The binder covers a largely helical surface on the PTS EIIA type-4 domain of DagR, a transcriptional regulatory protein from Salmonella typhimurium. Nonpolar side chains on this surface lie among histidines, small polar residues and charged groups, with the domain's C-terminal loop nearby.

Target sequence: DCGVILIAHGATTATSQAQYVNRVLERELFSAIDMPFEQSVHDTLETLTQMIQTRQYRRLILLVDIGSLIHFGSTISKLFQIDVLLMPNITLTSLLEVGLDLSYETSDLPQLTALLQSKNIPCQLCTPQQENGGKVL

Starting binder sequence: LALGLAGMRFVQKEAKGMPDEVTFNAVVAFLDVLELPTNKERRKGIEEFIEKIRKYAPEYAEKIRKILFKFLEENS

Predicted starting complex, target first:
């Protein structure tokens, strides 16, 4: 199973955007985690880890808007020993654009990563074997 | 999984107040360390990571080192 989770700053931002895009796609593709502005990044990560444990995802597509949320990809990949496709800087427009691609195929994250990158869509595949999750220090 | 989750939570708690970049880099590095089979290898992995921190964020290196070794000693 592959999870598709949107995380965004704001009390209802991710939930509202996921509901909108899921309706447009006529499919319950996106799950959402809202991060109210006063909630710590660490509390949000805890919510994410609980969701992954409960749903037992074997792969994850993680879409985040800004800030320290970009660290979640490598962290989750190492913690759960799964591949995580991290998509940063998500906006409503980019969600609609990628939602079609995600509707057709989530079983091959490396191939999906290459497709998205060929369209100049920012994304990074994080794997348990990658040093520092692909980051350059 | 259980040890990794405990390690992540411990580092996040003990590193409260540090920049997120430093904290997440430490968590990711420590998760790699915890995959190593022996305490000797784990201690070596910690020291190698701390040497990297000394180059880029020296003001946090010793505290991070103490945090990681404390967890390892209490959970070996």
């Amino acid at each position: 199973d592959c999870g598709v989770i949107l995380i965004a700053h704001g009390a209802t931002t991710a939930t509202s955007q996921a509901q909108y895009v899921n309706r447009v796609l006529e499919r319950e593709l996106f799950s959402a985690i809202d991060m109210p502005f006063e909630q710590s990044v660490h509390d949000t990560l805890e919510t994410l880890t609980q969701m992954i444990q409960t749903r037992q995802y074997r792969r994850l597509i993680l879409l985040v808007d800004i800030g320290s949320l970009i660290h979640f990809g490598s962290t989750i990949s190492k913690l759960f020993q799964i591949d995580v496709l991290l998509m940063p800087n998500i906006t409503l427009t980019s969600l609609l654009e990628v939602g079609l691609d995600l509707s057709y195929e989530t079983s091959d994250l490396p191939q999906l990563t290459a497709l998205l990158q060929s369209k100049n869509i920012p994304c990074q595949l994080c794997t348990p074997q990658q040093e520092n999750g692909g980051k350059v220090l | 999984l259980a040890l990794g989750l405990a390690g992540m939570r411990f580092v996040q708690k003990e590193a409260k107040g540090m920049p997120d970049e430093v904290t997440f880099n430490a968590v990711v590095a420590f998760l790699d360390v915890l995959e190593l089979p022996t305490n000797k290898e784990r201690r070596k992995g910690i020291e190698e990571f701390i040497e990297k921190i000394r180059k880029y964020a020296p003001e946090y290196a010793e505290k991070i080192r103490k945090i990681l070794f404390k967890f390892l000693e209490e959970n070996s």

All structures and binding outcomes here are computational estimates, and none has been measured.

In the starting model, Leu1 and the binder's first helix lie along target His42, Leu45, Glu46, Gln53, Leu79 and Phe80. The second helix reaches target Val41, His42 and Leu45 and the stretch from Ser68 to Leu79. Each round applies a set of changes to the working design, the best variant so far, and is judged against it.

## Round 1

M8Y/L31Q/D32Y gives a large predicted loss. In the working design, binder Met8 and Leu31 both rest on target Leu79, and binder Asp32 forms a salt bridge with target Lys78. The changes add bulk, make a nonpolar contact polar and remove a charge. Any of these could matter, but the variant has no reliable pose to show which.

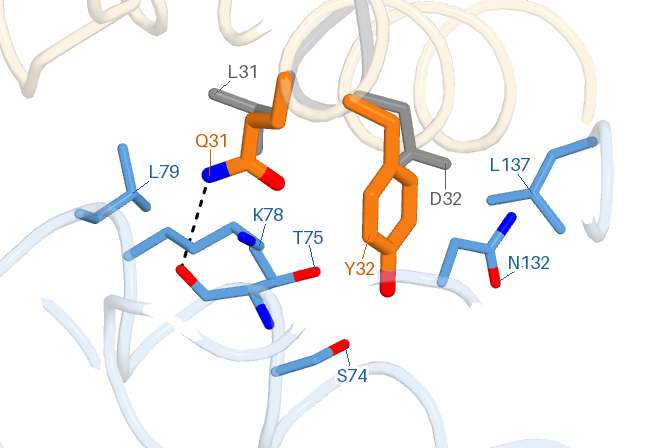
D32Y and L31Q near target Thr75, Lys78 and Leu79, with the old binder laid onto the new pose, old side chains in gray, new ones in orange and target residues in blue. In every panel, a dashed line is a polar contact in that particular model; the text counts only contacts that most of the models share.

## Round 2

L1F/E21L/Y56L is strongly disfavored by the calculation. Binder Leu1 originally sits against target Gln53, Leu79 and Phe80, and binder Glu21 against target His71, while Tyr56 in the binder's third helix has no consistent partner. The variant cannot be placed with confidence, so its contacts offer no explanation.

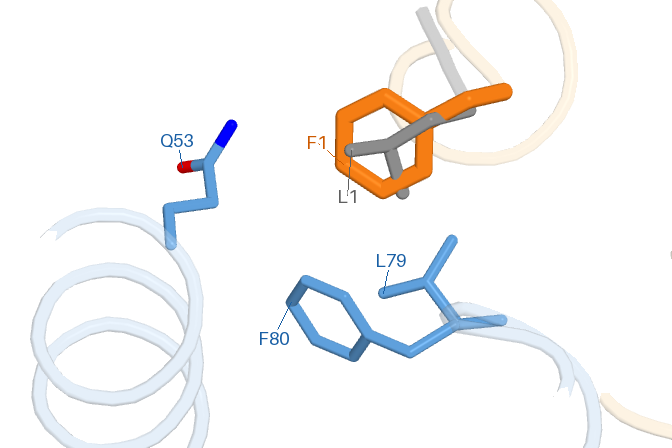
L1F beside target Gln53, Leu79 and Phe80.

## Round 3

G4Y/Q12S/V28S underperforms in silico by a wide margin. Binder Tyr4 only grazes target Leu79, as glycine does, and binder Ser12 keeps the hydrogen bond to target His42. At binder position 28, serine exchanges valine's packing on target Ser74, Thr75 and Lys78 for hydrogen bonding to the lysine. The binder shifts, and its Leu1 leaves target Leu79 and Phe80. The lost packing may outweigh the new contacts.

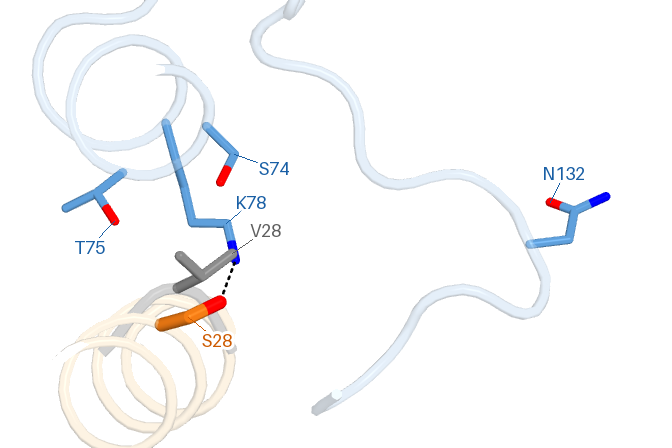
V28S with target Ser74, Thr75 and Lys78.

## Round 4

A large predicted loss follows R9H/F24Y/V27Y. In the working design, binder Phe24 nestles among target Val41, His42, Leu45, His71 and Phe72, binder Arg9 pairs with target Glu46, and binder Val27 brushes target Thr75. No dependable pose emerges for the variant. Crowding by the tyrosines and loss of the salt bridge are both plausible causes.

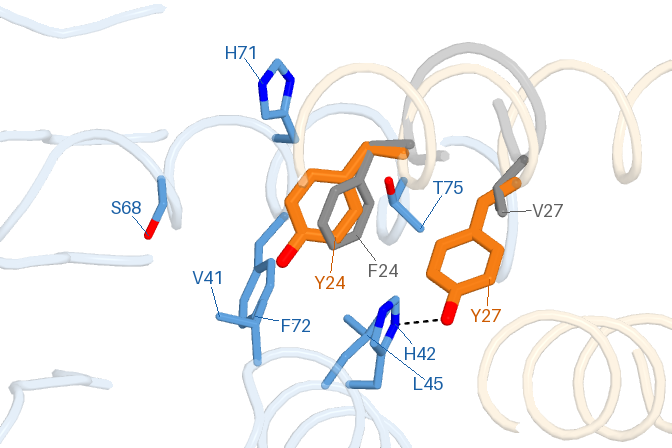
F24Y and V27Y near target Val41, Leu45, Phe72 and Thr75.

## Round 5

The calculation heavily disfavors D20H/E21S/F24S. These changes fall early in the binder's second helix, replacing the aspartate that hydrogen-bonds to target Ser68, the glutamate against target His71 and the phenylalanine ring. Serine can fill little of that ring's space, a likely cost, although the new contacts are uncertain.

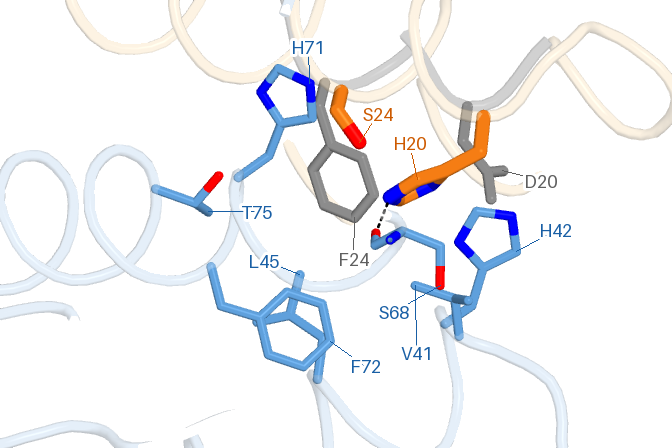
F24S and D20H with target Val41, Ser68, His71 and Phe72.

## Round 6

Q12N/E21Y/Y56L underperforms in silico. The shorter amide of binder Asn12 still hydrogen-bonds to target His42. Binder position 21 trades target His71 for Leu137, which binder Leu56 also lightly touches. Giving up that histidine contact may contribute, but its effect is not isolated.

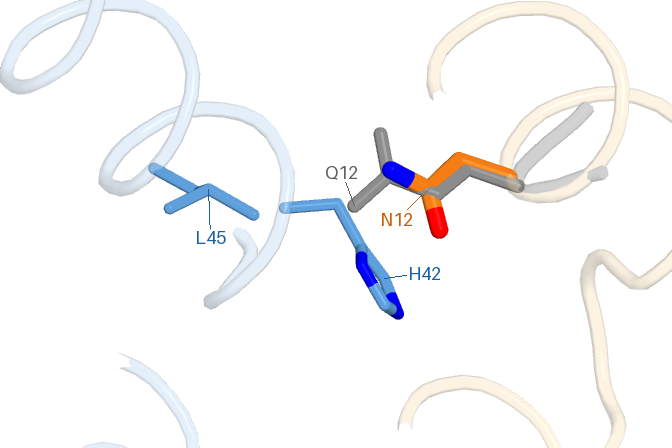
Q12N beside target His42 and Leu45.

## Round 7

R9N/F24I/E35T produces a large predicted loss. Asparagine at binder position 9 cannot form the salt bridge to target Glu46, and isoleucine at 24 remains hydrophobic but lacks the flat ring that meets target His71 and Phe72. Binder Glu35 has only a marginal contact with target Gln81 to lose. Without a trustworthy pose, the cause stays open.

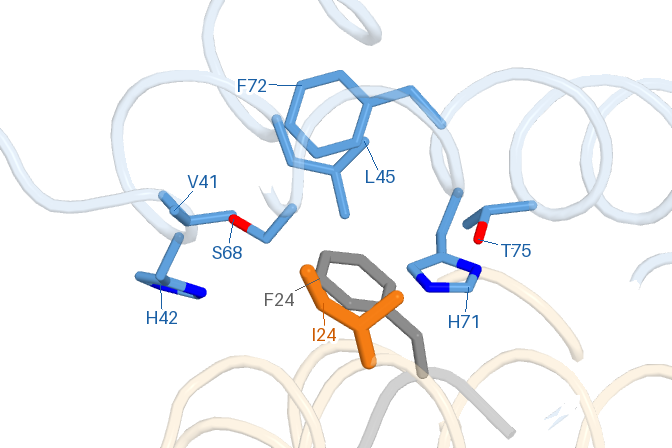
F24I with target Val41, Leu45, His71 and Phe72.

## Round 8

L5I/D20E/G45K is strongly disfavored by the calculation. Binder Leu5, which lies on target Leu79, changes only its branching, and binder Asp20, the partner of target Ser68, grows by one carbon. Binder Gly45 has no stable target contact. The variant's placement is unresolved, so either poorer fit or an effect on the binder's third helix could be responsible.

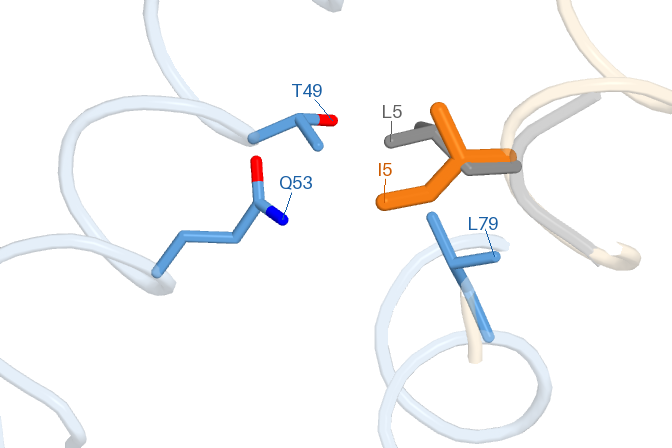
L5I near target Thr49, Gln53 and Leu79.

## Round 9

L1R/Q12L/N25S performs about level with the working design in silico and is not kept. Binder Arg1 gives up leucine's packing, and binder Leu12 touches target His42 without a hydrogen bond. Binder Ser25, replacing an asparagine that skims target Lys135, hydrogen-bonds to the backbone of target Gly134 and contacts Val136 in the same loop. Gains and losses may cancel.

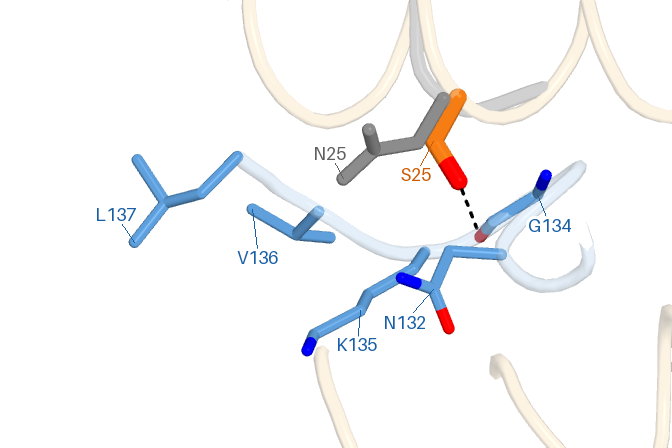
N25S with target Gly134, Lys135 and Val136.

## Round 10

G4V/D20S/F24A underperforms severely in silico. Valine adds a side chain where binder Gly4 just reaches target Leu79, serine shortens the partner of target Ser68, and alanine removes the ring of binder Phe24. Lost nonpolar contact is a reasonable suspect, but the modelled pose is too uncertain to interpret.

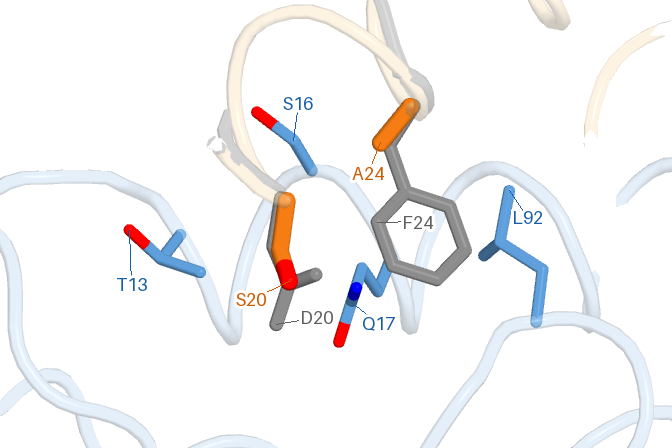
F24A and D20S, with the old binder laid onto the new pose, near target Thr13, Ser16, Gln17 and Leu92.

## Round 11

N25H/V28N/E35R gives a predicted gain and becomes the working design. Binder Asn28 retains valine's packing on target Thr75 and Lys78 while hydrogen-bonding to target Ser74 and Thr75, whose hydroxyl groups suit a small amide. Binder Arg35 reaches the backbone of target Lys78 and Leu79 with hydrogen bonds and lies against target Gln81, which glutamate hardly meets. Binder His25 settles on target Asn132. Each position gains contact, so none takes sole credit.

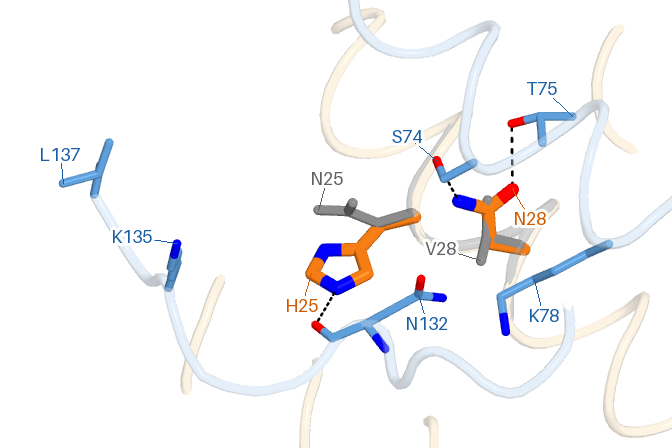
V28N and N25H with target Ser74, Thr75, Lys78 and Asn132.

## Round 12

The calculation strongly disfavors M8F/R9P/D20Y. Bulky rings replace binder Met8, which fits against target Leu45 and Leu79, and binder Asp20, which bonds to target Ser68. Proline removes the charge facing target Glu46 and may distort the binder's first helix. No reliable pose is available to test these ideas.

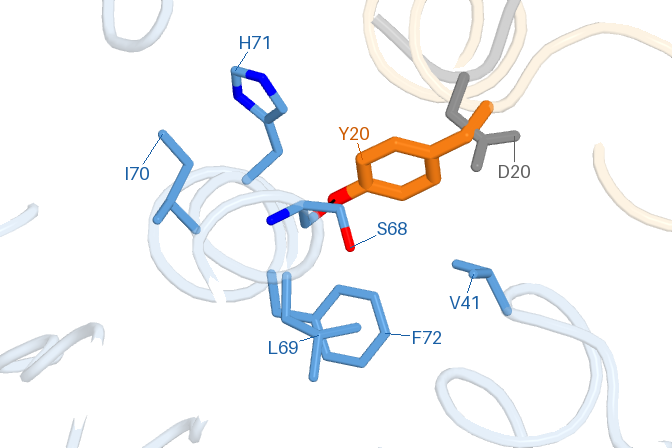
D20Y near target Val41, Ser68 and His71.

## Round 13

L5D/D20Q/N28L brings a large predicted loss. Aspartate puts a charge where binder Leu5 meets target Thr49 and Leu79, and glutamine lengthens and neutralizes the partner of target Ser68. Leucine's side chain cannot reproduce the hydrogen bonds of binder Asn28. These mismatches are inferred from the old contacts, since the new arrangement is uncertain.

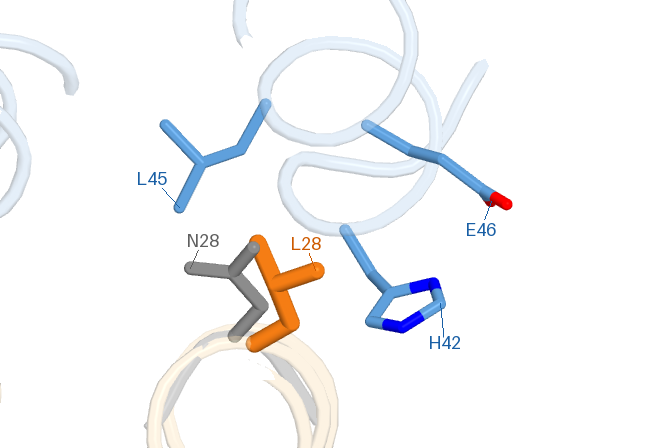
N28L, with the old binder laid onto the new pose, beside target His42, Leu45 and Glu46.

## Round 14

R9Y/N28D/L31M falls far short of the working design in silico. The binder loses the arginine paired with target Glu46, and a more flexible methionine replaces its leucine on target Lys78 and Leu79. Aspartate resembles binder Asn28 in shape, but its charge may be costly to bury against target Thr75. The prediction does not settle on a position for this variant.

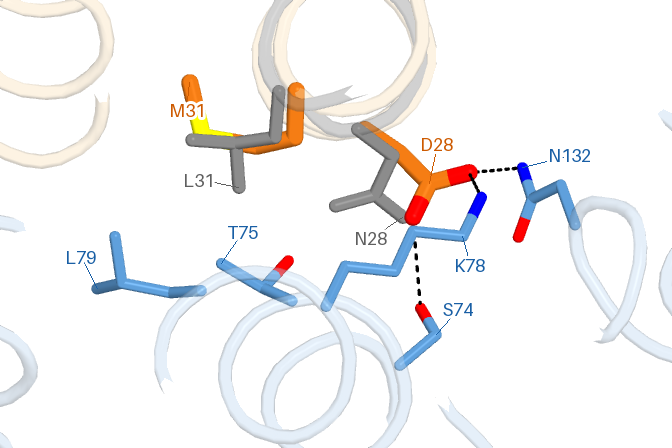
N28D and L31M with target Ser74, Thr75, Lys78 and Leu79.

## Round 15

G4R/E21D/R35M is slightly favored by the calculation and is carried forward. Binder Met35 stays against target Gln81 but loses arginine's hydrogen bonds to the target backbone. Binder Arg4 now both touches target Leu79 and bonds to its backbone, perhaps compensating from the first helix. Binder Asp21 hydrogen-bonds to target His71, where glutamate only makes contact, and binder Asp20 moves from target Ser68 to Val41.

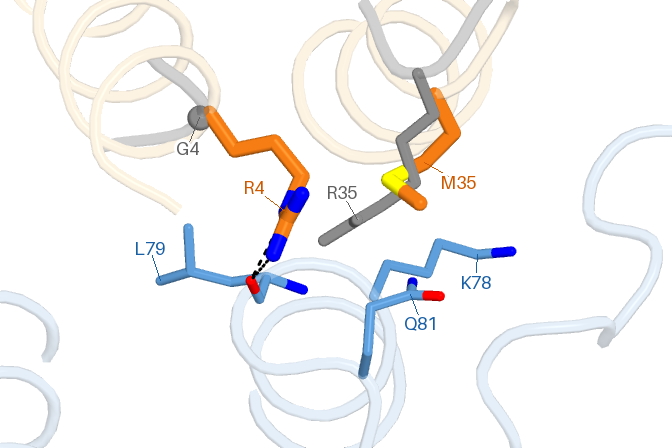
R35M and G4R around target Lys78, Leu79 and Gln81.

## Round 16

F24L/D32Q/K52L results in a large predicted loss. Binder Leu24 occupies the phenylalanine's site but no longer reaches target Leu45. Binder Gln32 still lies against target Lys78 without the salt bridge, and binder position 52 remains off the interface. Binder Asp21 also loses its bond to target His71. Poorer filling and lost polar pairing probably outweigh the contacts gained elsewhere.

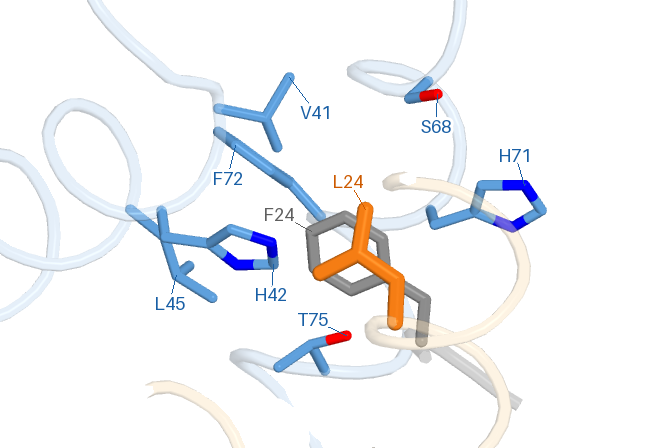
F24L among target Val41, His42, Leu45, His71 and Phe72.

## Round 17

R4V/M35Q/K52S underperforms markedly in silico. Binder Val4 keeps contact with target Leu79, but its side chain cannot bond to the backbone, and binder Leu1 also slips off that residue. Binder Gln35 only brushes target Lys78 and Gln81, while binder Ser52 has no steady partner. A looser fit at this end of the target helix may explain the result.

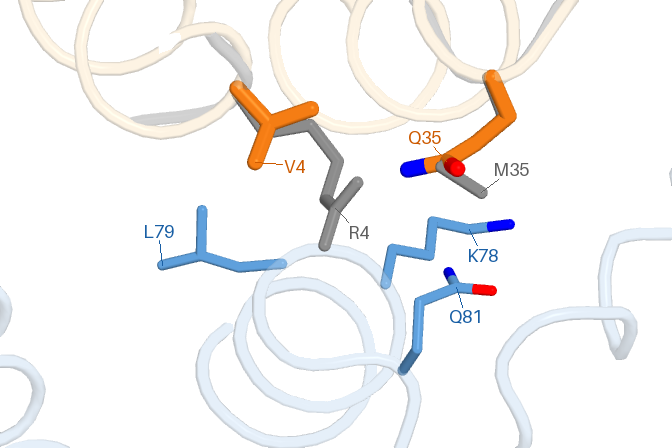
R4V and M35Q beside target Lys78, Leu79 and Gln81.

## Round 18

H25N/V27I/Y56E yields a slight predicted gain and is kept. Binder Asn25 preserves histidine's contact with target Val136 and adds a hydrogen bond to the backbone of target Lys135. Binder Glu56 bonds to the backbone of target Val136, whereas tyrosine merely grazes target Leu137. Binder Ile27, like valine, scarcely meets target Thr75, and binder Asp20 returns to target Ser68. The new bonds to the loop may account for the small advantage.

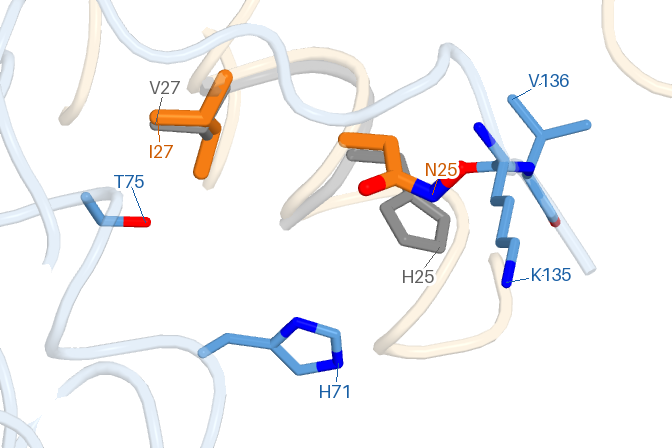
H25N and V27I with target His71, Thr75, Lys135 and Val136.

## What the predictions favor

The best design comes from round 18 and far outperforms the start in silico. It carries G4R/E21D/V27I/V28N/E35M/Y56E, with position 25 back at asparagine.

Final binder sequence: LALRLAGMRFVQKEAKGMPDDVTFNAINAFLDVLMLPTNKERRKGIEEFIEKIRKEAPEYAEKIRKILFKFLEENS

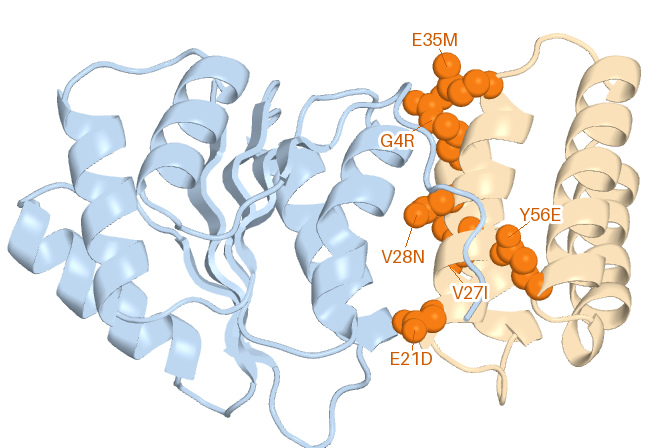
The final complex, with the target in pale blue, the binder in pale orange and side chains that differ from the start as orange spheres.

Because every round combines changes, preferences at single positions are inferences. The predictions favor a nonpolar center, with binder Phe24 among target Val41, His42, Leu45, His71 and Phe72, and binder Leu5, Met8 and Leu31 around target Leu79. Beside it, they favor complementary charges, with binder Arg9 facing target Glu46 and binder Asp32 facing target Lys78.

Short polar side chains suit the target's hydroxyl and imidazole groups: binder Asp20 for target Ser68, binder Asp21 for target His71, and a neutral binder Asn28 for target Ser74 and Thr75. Smaller predicted gains accompany hydrogen bonds to the target backbone from binder Arg4, Asn25 and Glu56, with a long side chain at binder position 35 resting on target Gln81.

The predictions argue most consistently against replacing binder Phe24, Asp20 or Arg9, since every variant that does so fares far worse, even with a similar residue. They also argue against removing the charge at binder position 32, placing polar groups or bulky rings at positions 5, 8 and 31, and gaining hydrogen bonds at the expense of existing packing.